Biochemist: The target is a dienelactone hydrolase family protein from an Alphaproteobacteria bacterium, with this sequence: MAERVTLTAADGHELDAFRSDPATTPKGGIVVIQEIFGLTPHMNRLVDHFAADGYAAIAPALFDRVERGVSLGYVGEDYEKGHKLRAAIGEDWILADVAAALEAVKPAGRVGLVGYCYGGLVAWYAATKLDGLACAISLYGGGVQKLLDRTPKCPMQFHVGDSDRAIPLSDIQKIKDAFPDIPFYVYDGAPHGFCTDDREGAYRPDAAARAHARVLDFMALNVG

The starting binder is a nanobody: QVQLQESGGGLVQAGGSLRLSCVASGRTISDDVVVWFRQAPGKERKFVAAILRSSGLYAESVKGRFTISRDNAKNTVHLQMNSLKPEDTAVYYCHSYDVETGDYYWGKGTQVTVSS

Backbone model:
Amino acid sequence: MAERVTLTAADGHELDAFRSDPATTPKGGIVVIQEIFGLTPHMNRLVDHFAADGYAAIAPALFDRVERGVSLGYVGEDYEKGHKLRAAIGEDWILADVAAALEAVKPAGRVGLVGYCYGGLVAWYAATKLDGLACAISLYGGGVQKLLDRTPKCPMQFHVGDSDRAIPLSDIQKIKDAFPDIPFYVYDGAPHGFCTDDREGAYRPDAAARAHARVLDFMALNVG
Amino acid sequence: QVQLQESGGGLVQAGGSLRLSCVASGRTISDDVVVWFRQAPGKERKFVAAILRSSGLYAESVKGRFTISRDNAKNTVHLQMNSLKPEDTAVYYCHSYDVETGDYYWGKGTQVTVSS
């Protein structure tokens, strides 16, 4: 189980994070970015799994800027609350908090970042605006097509489902046209959130396993 | 052409009240997340309140004093600001976010000044 720790961003804001370290000398660090649901049990398991693979892993609680301790369900009022929380938090706060997480794991070596859903868009923010990332990975990050006037400062990799209602194929094509050298993996029958292992109706075990294997390969290449 | 127009700002003494309005034209915002932000001179823009459908979310500094509401017949969102403090002095901005498309829109802001 990943433990809960406190980070301090450069502007003085304190935020929680899930942190897990490998039993042996780390291969590097991984920053894991939440969906619109906060630091859920799924996020805790994901951080712990990256540590089991040899990385110092950390997931910052981006919603602590508005409300501490957010861990939401995936439907109903919780889904709506996630959207209100997302809308309340500007990119500058996100970048400050991601940078704090990056600094926390930098002693482990090179640091990669992987983000899911909302965190997939945050991966684009981080890759284009922060220094110090060895790579960044976006899983079903909607909204990247609106920010193609930016250029990533590190290698990137994208994963999307072909059945994702939040990310139509035309948006995918815009990103691919603008950045043809960035690997872009499309998963048959996969909807938004296909890696979220406790989200009924969204989880696709085969696609999630393939995506995760590709994430680990990319981290091995760029991080260690 | 989508426009958000804020109104209702002004000068008020501490302890007083103001009611801000954000009227949208060019699209219906009844299904958007509508957010009020504020920006004091020389400071970063900060979250104040958000509404999706009928449920509000509030910054801790305004909870219990401010109420966000919407009037969908008028394509308008309101911020009722009670028990105002000098620290509430800022330009207040309306922000609308379309949950389905990710499109967003900003108003030009309305000045609120709270004198001691």
């Amino acid at each position: 189980m990943a433990e809960r720790v406190t980070l301090t961003a450069a502007d003085g804001h304190e935020l929680d994070a899930f942190r897990s370290d490998p039993a042996t000398t780390p291969k590097g660090g991984i920053v894991v970015i939440q969906e619109i649901f906060g630091l859920t049990p799924h996020m805790n398991r994901l951080v712990d799994h990256f540590a089991a693979d040899g990385y110092a892993a950390i997931a910052p609680a981006l919603f602590d800027r508005v409300e501490r301790g957010v861990s939401l369900g995936y439907v109903g009022e919780d889904y709506e609350k996630g959207h209100k929380l997302r809308a309340a938090i500007g990119e500058d706060w996100i970048l400050a908090d991601v940078a704090a997480a990056l600094e926390a794991v930098k002693p482990a070596g090179r640091v990669g970042l992987v983000g899911y859903c909302y965190g997939g868009l945050v991966a684009w923010y981080a890759a284009t605006k922060l220094d110090g990332l060895a790579c960044a990975i976006s899983l079903y990050g909607g909204g990247v097509q609106k920010l193609l006037d930016r250029t990533p400062k590190c290698p990137m990799q994208f994963h999307v489902g072909d059945s994702d209602r939040a990310i139509p194929l035309s948006d995918i094509q815009k990103i691919k046209d603008a950045f043809p050298d960035i690997p872009f993996y499309v998963y048959d029958g996969a909807p938004h959130g296909f890696c979220t292992d406790d989200r009924e109706g969204a989880y696709r075990p085969d696609a999630a396993a393939r995506a995760h294997a590709r994430v680990l390969d990319f981290m091995a290449l760029n991080v260690g | 052409q989508v426009q958000l127009q804020e109104s209702g700002g002004g000068l008020v003494q501490a302890g007083g009240s103001l009611r801000l309005s954000c009227v949208a034209s060019g699209r219906t915002i009844s299904d958007d997340v509508v957010v009020w932000f504020r920006q004091a001179p020389g400071k970063e823009r900060k979250f104040v309140a958000a509404i999706l459908r009928s449920s509000g979310l509030y910054a801790e500094s305004v909870k219990g004093r401010f109420t966000i509401s919407r009037d969908n017949a008028k394509n308008t969102v309101h911020l009722q600001m009670n028990s105002l403090k000098p620290e509430d002095t800022a330009v207040y901005y309306c922000h609308s976010y379309d949950v389905e498309t990710g499109d967003y829109y900003w108003g030009k802001g309305t000045q609120v000044t709270v004198s001691s």

Where does it sit?

Structural biologist: Mainly on the target's helical stretch from Glu80 to Ala88, with CDR3 reaching toward target Lys146 and loops at Gly142 and Ala166. Numbering is sequential along each chain, not an antibody scheme. All structures and binding changes here are computed, not measured in a lab.

Biochemist: The first trial is L57K/V99H/T101D/D103E. Binder Leu57 rests against target Val66, Lys84 and Leu85, and Val99 against target His83; Thr101 grazes target Lys146, which Asp103 salt-bridges. Does affinity stay intact?

Structural biologist: No, predicted affinity drops sharply. No reliable pose emerges, so contacts cannot identify the responsible substitution.

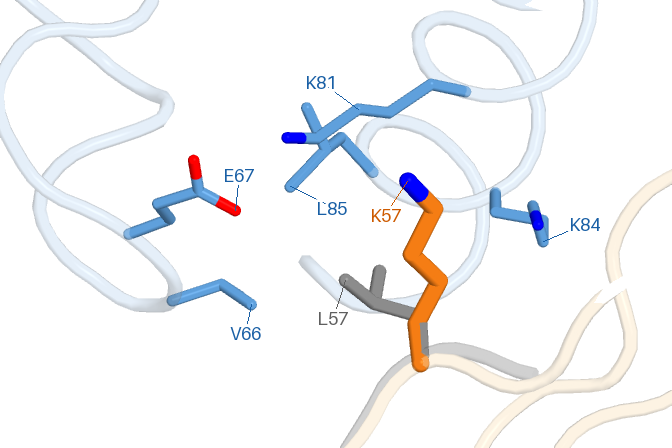
L57K, overlaid on the earlier pose, with the old side chain gray, the new one orange, and target residues including Val66, Lys84 and Leu85 blue. Each close-up shows one of several predicted models, with close polar atoms joined by dashes; the text follows the consensus of the predictions, so the two can differ.

Biochemist: L52K/L57W replaces that same leucine and binder Leu52, which lies against target Glu80 and Lys84. Does it strengthen binding?

Structural biologist: No, predicted binding gets much weaker, again without a dependable pose. Added positive charge near target Lys84, or tryptophan's bulk, could be responsible.

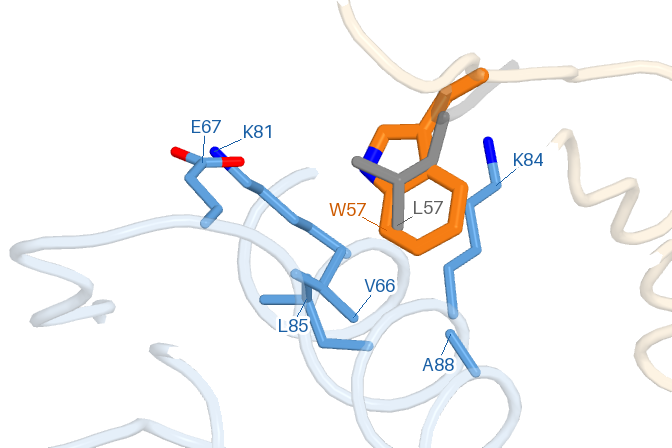
L57W near target Val66, Lys84 and Leu85.

Biochemist: L52F/Y97D changes binder Leu52 along with Tyr97, which leans on and hydrogen-bonds to target Arg86. Does it strengthen the hold?

Structural biologist: Yes, predicted binding strengthens, making this the best design so far. Phe52 keeps leucine's contacts and adds target His83, while Asp97 salt-bridges target Arg86. Broader packing and charge pairing may both contribute.

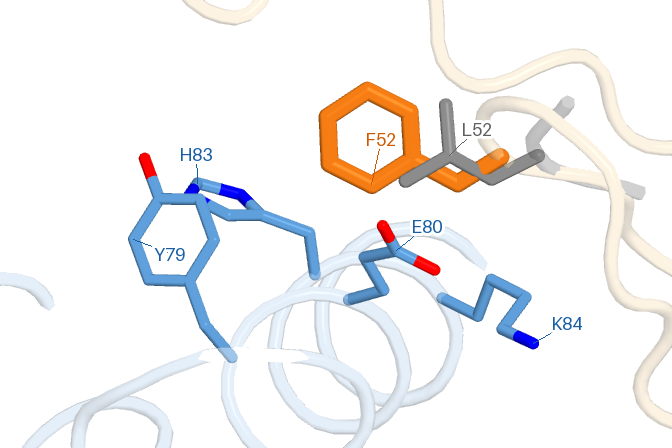
L52F beside target Glu80, His83 and Lys84.

Biochemist: On that background, V99Y/E100S replaces the valine on target His83 and a glutamate grazing target Ala166. How does it fare?

Structural biologist: Worse, by prediction. The new residues keep the same partners, and binder Glu44 gains a hydrogen bond to target Trp93, so the contacts don't explain the loss.

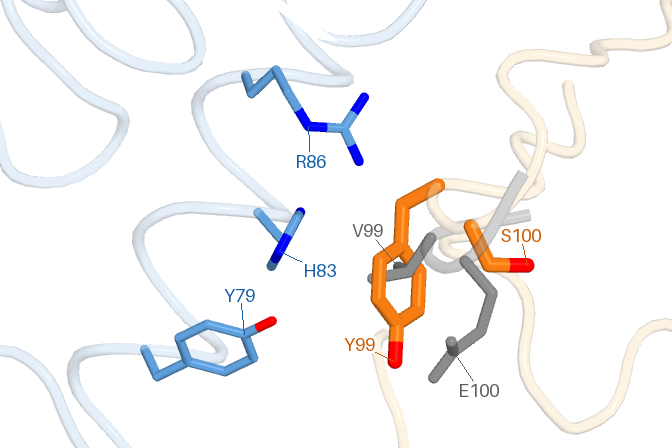
V99Y/E100S with target Tyr79, His83 and Arg86.

Biochemist: Binder Glu100 and Gly102 only brush target Ala166 and Lys146, respectively. Rate E100M/G102F: helps, hurts or neutral?

Structural biologist: Neutral in the prediction, so it isn't kept. Met100 settles against target Arg165, and Phe102 against target Gly142 and Gly143, but the extra contact brings no evident benefit.

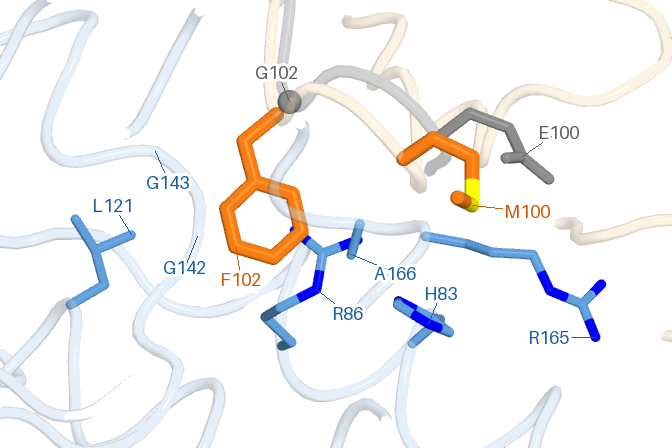
G102F/E100M with target Gly142, Gly143, Arg165 and Ala166.

Biochemist: Does E100N/G102S, at those same loosely engaged positions, leave affinity intact?

Structural biologist: Yes, predicted affinity is about unchanged, and neither is kept. Both new residues only skim the target's loops, which may explain the tolerance.

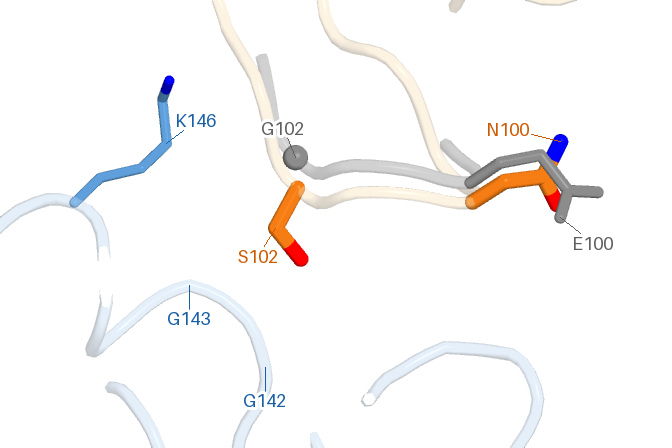
G102S/E100N near target Gly142, Gly143 and Lys146.

Biochemist: L57I/G102D alters that glycine and binder Leu57, now resting on target Lys84 and Leu85. Does it strengthen binding?

Structural biologist: No, modelled binding gets far weaker. Ile57 keeps both partners and Asp102 salt-bridges target Arg86, so the contacts offer no clear cause. Perhaps isoleucine's branching fits poorly, or Asp102 competes with binder Asp97.

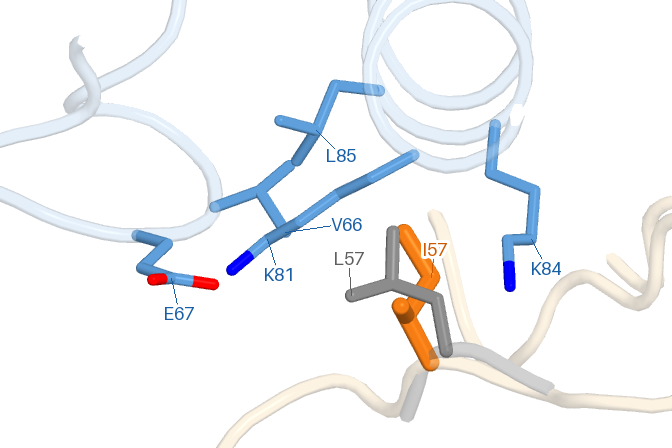
L57I beside target Lys84 and Leu85.

Biochemist: Binder Ser55 hydrogen-bonds to target Lys84 through both backbone and side chain, while Thr101 brushes target Gln145 and Lys146. Does S55Q/T101Y tighten the hold?

Structural biologist: No, the predicted hold weakens. Gln55 retains only the backbone bond, and Tyr101 merely grazes target Lys146 and Arg165. The lost hydrogen bond is a plausible cause.

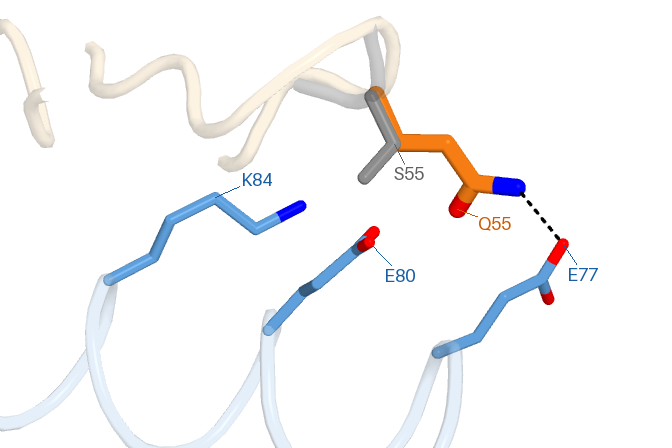
S55Q with target Glu77, Glu80 and Lys84.

Biochemist: R53G/G56A replaces an arginine that contacts and salt-bridges target Glu80, and a glycine skimming target Lys84. How does it compare with the best design so far?

Structural biologist: It is predicted to fare about equally, and isn't kept. The salt bridge disappears and Ala56 stays peripheral. New backbone hydrogen bonds may compensate, from binder Phe52 to target Lys84 and binder Ser54 to target Glu80.

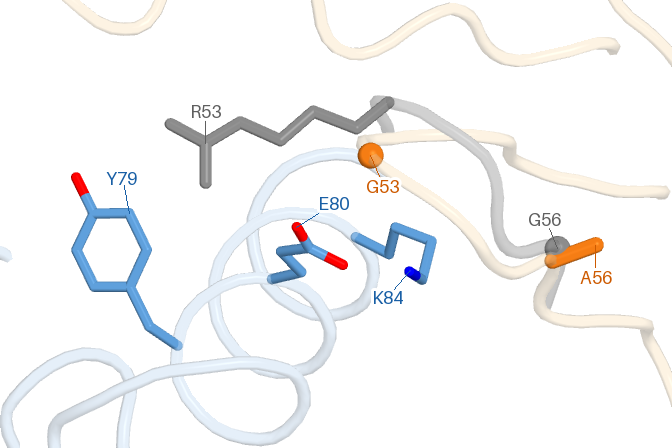
R53G/G56A near target Tyr79, Glu80 and Lys84.

Biochemist: Binder Phe52 covers target Glu80, His83 and Lys84, and Asp97 pairs with target Arg86. Does F52L/D97F help, hurt or do neither?

Structural biologist: It hurts predicted binding. Leu52 loses target His83, and Phe97 lies against target Arg86 and Ala87 without a salt bridge. Either loss could matter.

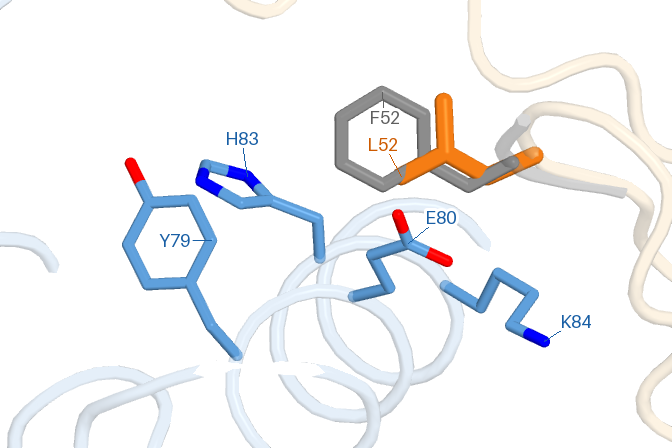
F52L beside target Glu80, His83 and Lys84.

Biochemist: L57Y/D103N changes the leucine on target Lys84 and Leu85, and the aspartate paired with target Lys146. Is affinity preserved?

Structural biologist: No, computed affinity falls steeply. Tyr57 adds contacts with target Val66, Glu67 and Lys81, hydrogen-bonding to the glutamate, while Asn103 touches target Lys146 without pairing charges. The lost salt bridge or an awkward fit of the ring may outweigh those gains.

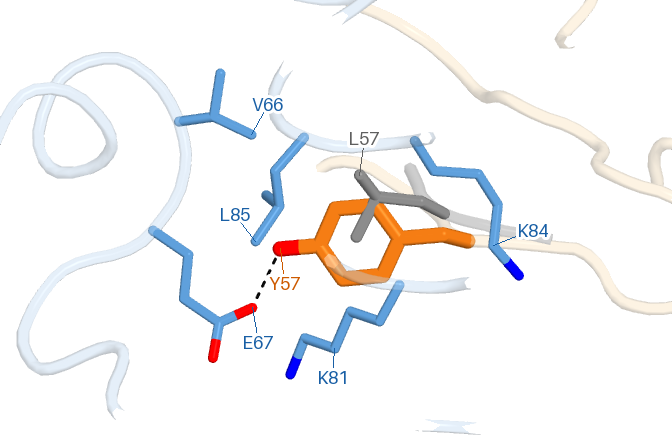
L57Y among target Val66, Glu67, Lys81, Lys84 and Leu85.

Biochemist: S55Q/D103Q replaces that aspartate and the serine bonded to target Lys84. Does binding strengthen?

Structural biologist: No, it is predicted to weaken. Gln55 again keeps only the backbone bond, and Gln103 meets target Lys146 with no salt bridge. Both lysines lose a polar interaction, which probably costs something.

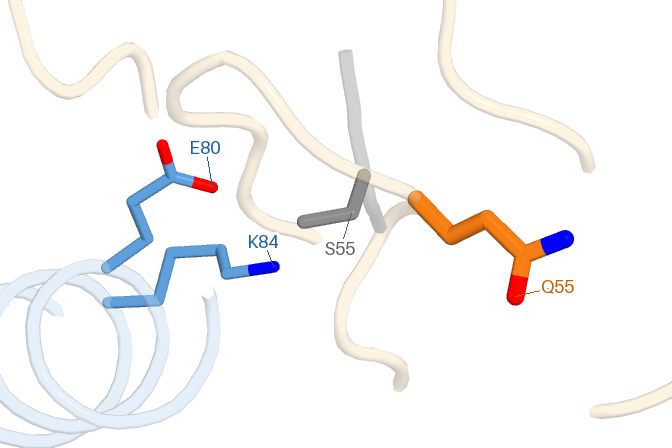
S55Q near target Glu80 and Lys84.

Biochemist: In R53Y/V99I/E100M/G102F, the outgoing arginine pairs with target Glu80, the valine rests on target His83, and the glutamate and glycine graze target Ala166 and Lys146. Does the binder hold on more strongly?

Structural biologist: Yes, predicted binding strengthens, and all four are carried forward. Tyr53 lies against target Glu80 and Ile99 against target His83. Met100 only skims the surface, while Phe102 covers target Gly142, Gly143 and Ala166. Since E100M/G102F alone is neutral, the gain probably needs Tyr53, Ile99 or both, perhaps together with that pair.

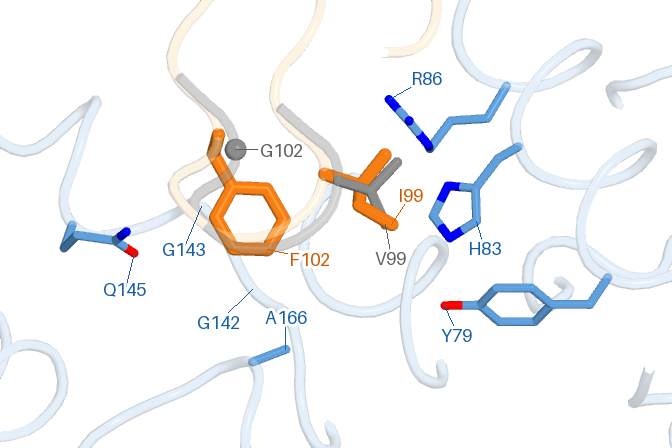
G102F/V99I with target His83, Gly142, Gly143 and Ala166.

Biochemist: Next is I51P/L57W/I99F/F102K. Binder Ile51 grazes target Lys84, Leu57 meets target Lys84 and Leu85, and Ile99 and Phe102 sit as you describe. How does it fare?

Structural biologist: Far worse in the prediction, with no trustworthy pose. Proline might distort CDR2, and Trp57 again accompanies a large loss, but no single cause is isolated.

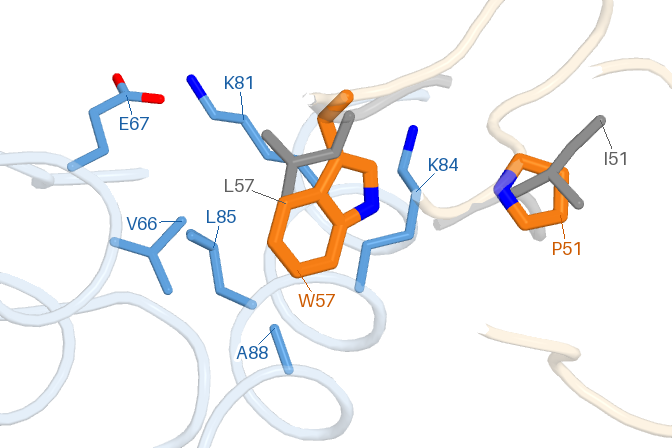
L57W/I51P, overlaid on the earlier pose, near target Val66, Lys84 and Leu85.

Biochemist: T28S/F52L/D97F/Y104Q changes the ring on target Glu80, His83 and Lys84, the aspartate on target Arg86, and two residues without lasting target contacts. Helpful, harmful or neutral?

Structural biologist: Neutral, as computed, and not kept. Leu52 loses target His83, Phe97 leans on target Arg86, and Ser28 and Gln104 remain unengaged. The contacts don't explain why F52L/D97F is tolerated here but not earlier.

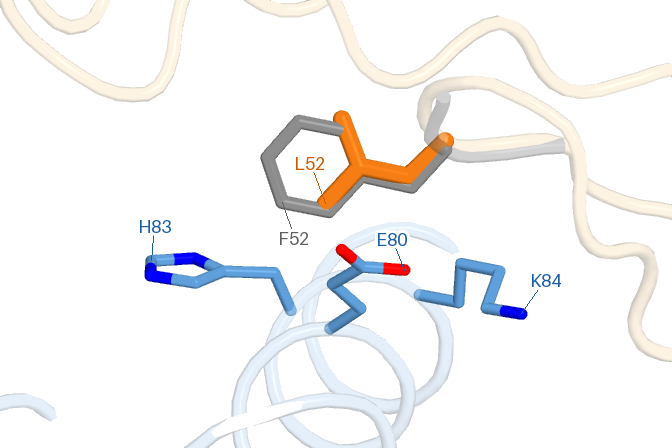
F52L with target Glu80, His83 and Lys84.

Biochemist: Does F52L/D97H, replacing that same ring and aspartate, leave affinity intact?

Structural biologist: No, predicted affinity drops. Leu52 again loses target His83, and His97 scarcely reaches target Arg86 and Ala87, although binder Phe102 now meets that arginine. Histidine seems to supply neither aspartate's charge pairing nor phenylalanine's packing.

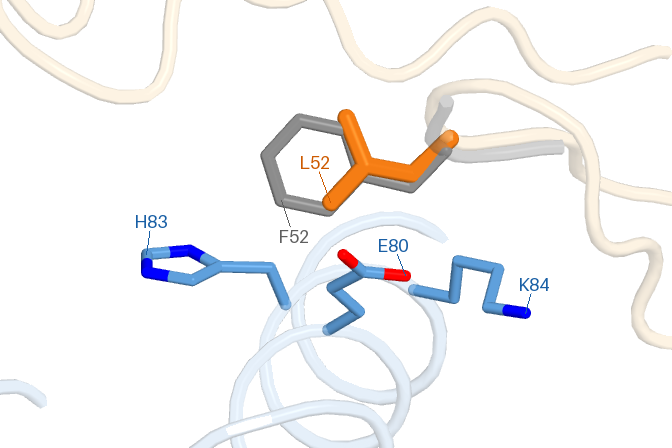
F52L near target Glu80, His83 and Lys84.

Biochemist: Which design is best overall?

Structural biologist: The one carrying L52F/R53Y/Y97D/V99I/E100M/G102F. It is predicted to bind far better than the start, with a confidently modelled interface: QVQLQESGGGLVQAGGSLRLSCVASGRTISDDVVVWFRQAPGKERKFVAAIFYSSGLYAESVKGRFTISRDNAKNTVHLQMNSLKPEDTAVYYCHSDDIMTFDYYWGKGTQVTVSS

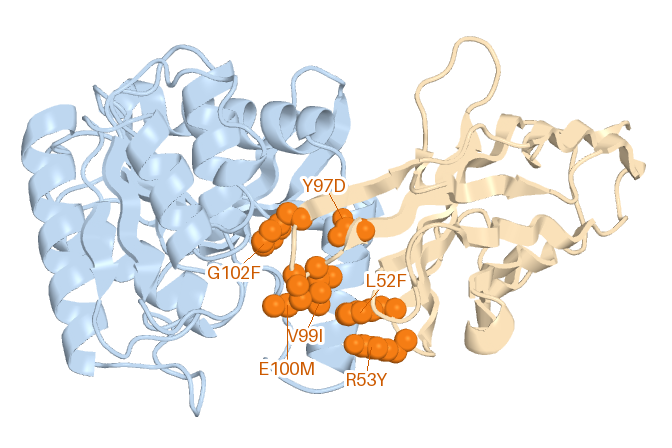
The final complex, with the target pale blue, the binder pale orange and side chains that differ from the start as orange spheres.

Biochemist: What does this target want from a binder?

Structural biologist: The predictions favor hydrophobic cover over its helix, with polar partners for its basic residues. Binder Val33, Val35, Phe37, Phe47 and Ala50 supply underlying packing, though none is varied. The favored combination adds aromatics at binder 52 and 53 around target Glu80, and isoleucine at 99 against target His83. Binder Phe102 fits over the target's paired glycines, without a demonstrated benefit of its own.

They also favor binder Ser55 for target Lys84, Asp103 for target Lys146, and Asp97 for target Arg86, although Phe97 is tolerated in one setting. Avoid lengthening binder 55 to glutamine, neutralizing 103 and, above all, replacing Leu57. Those changes always come with other substitutions, but every variant lacking that leucine is predicted to bind far worse, even when it gains contacts.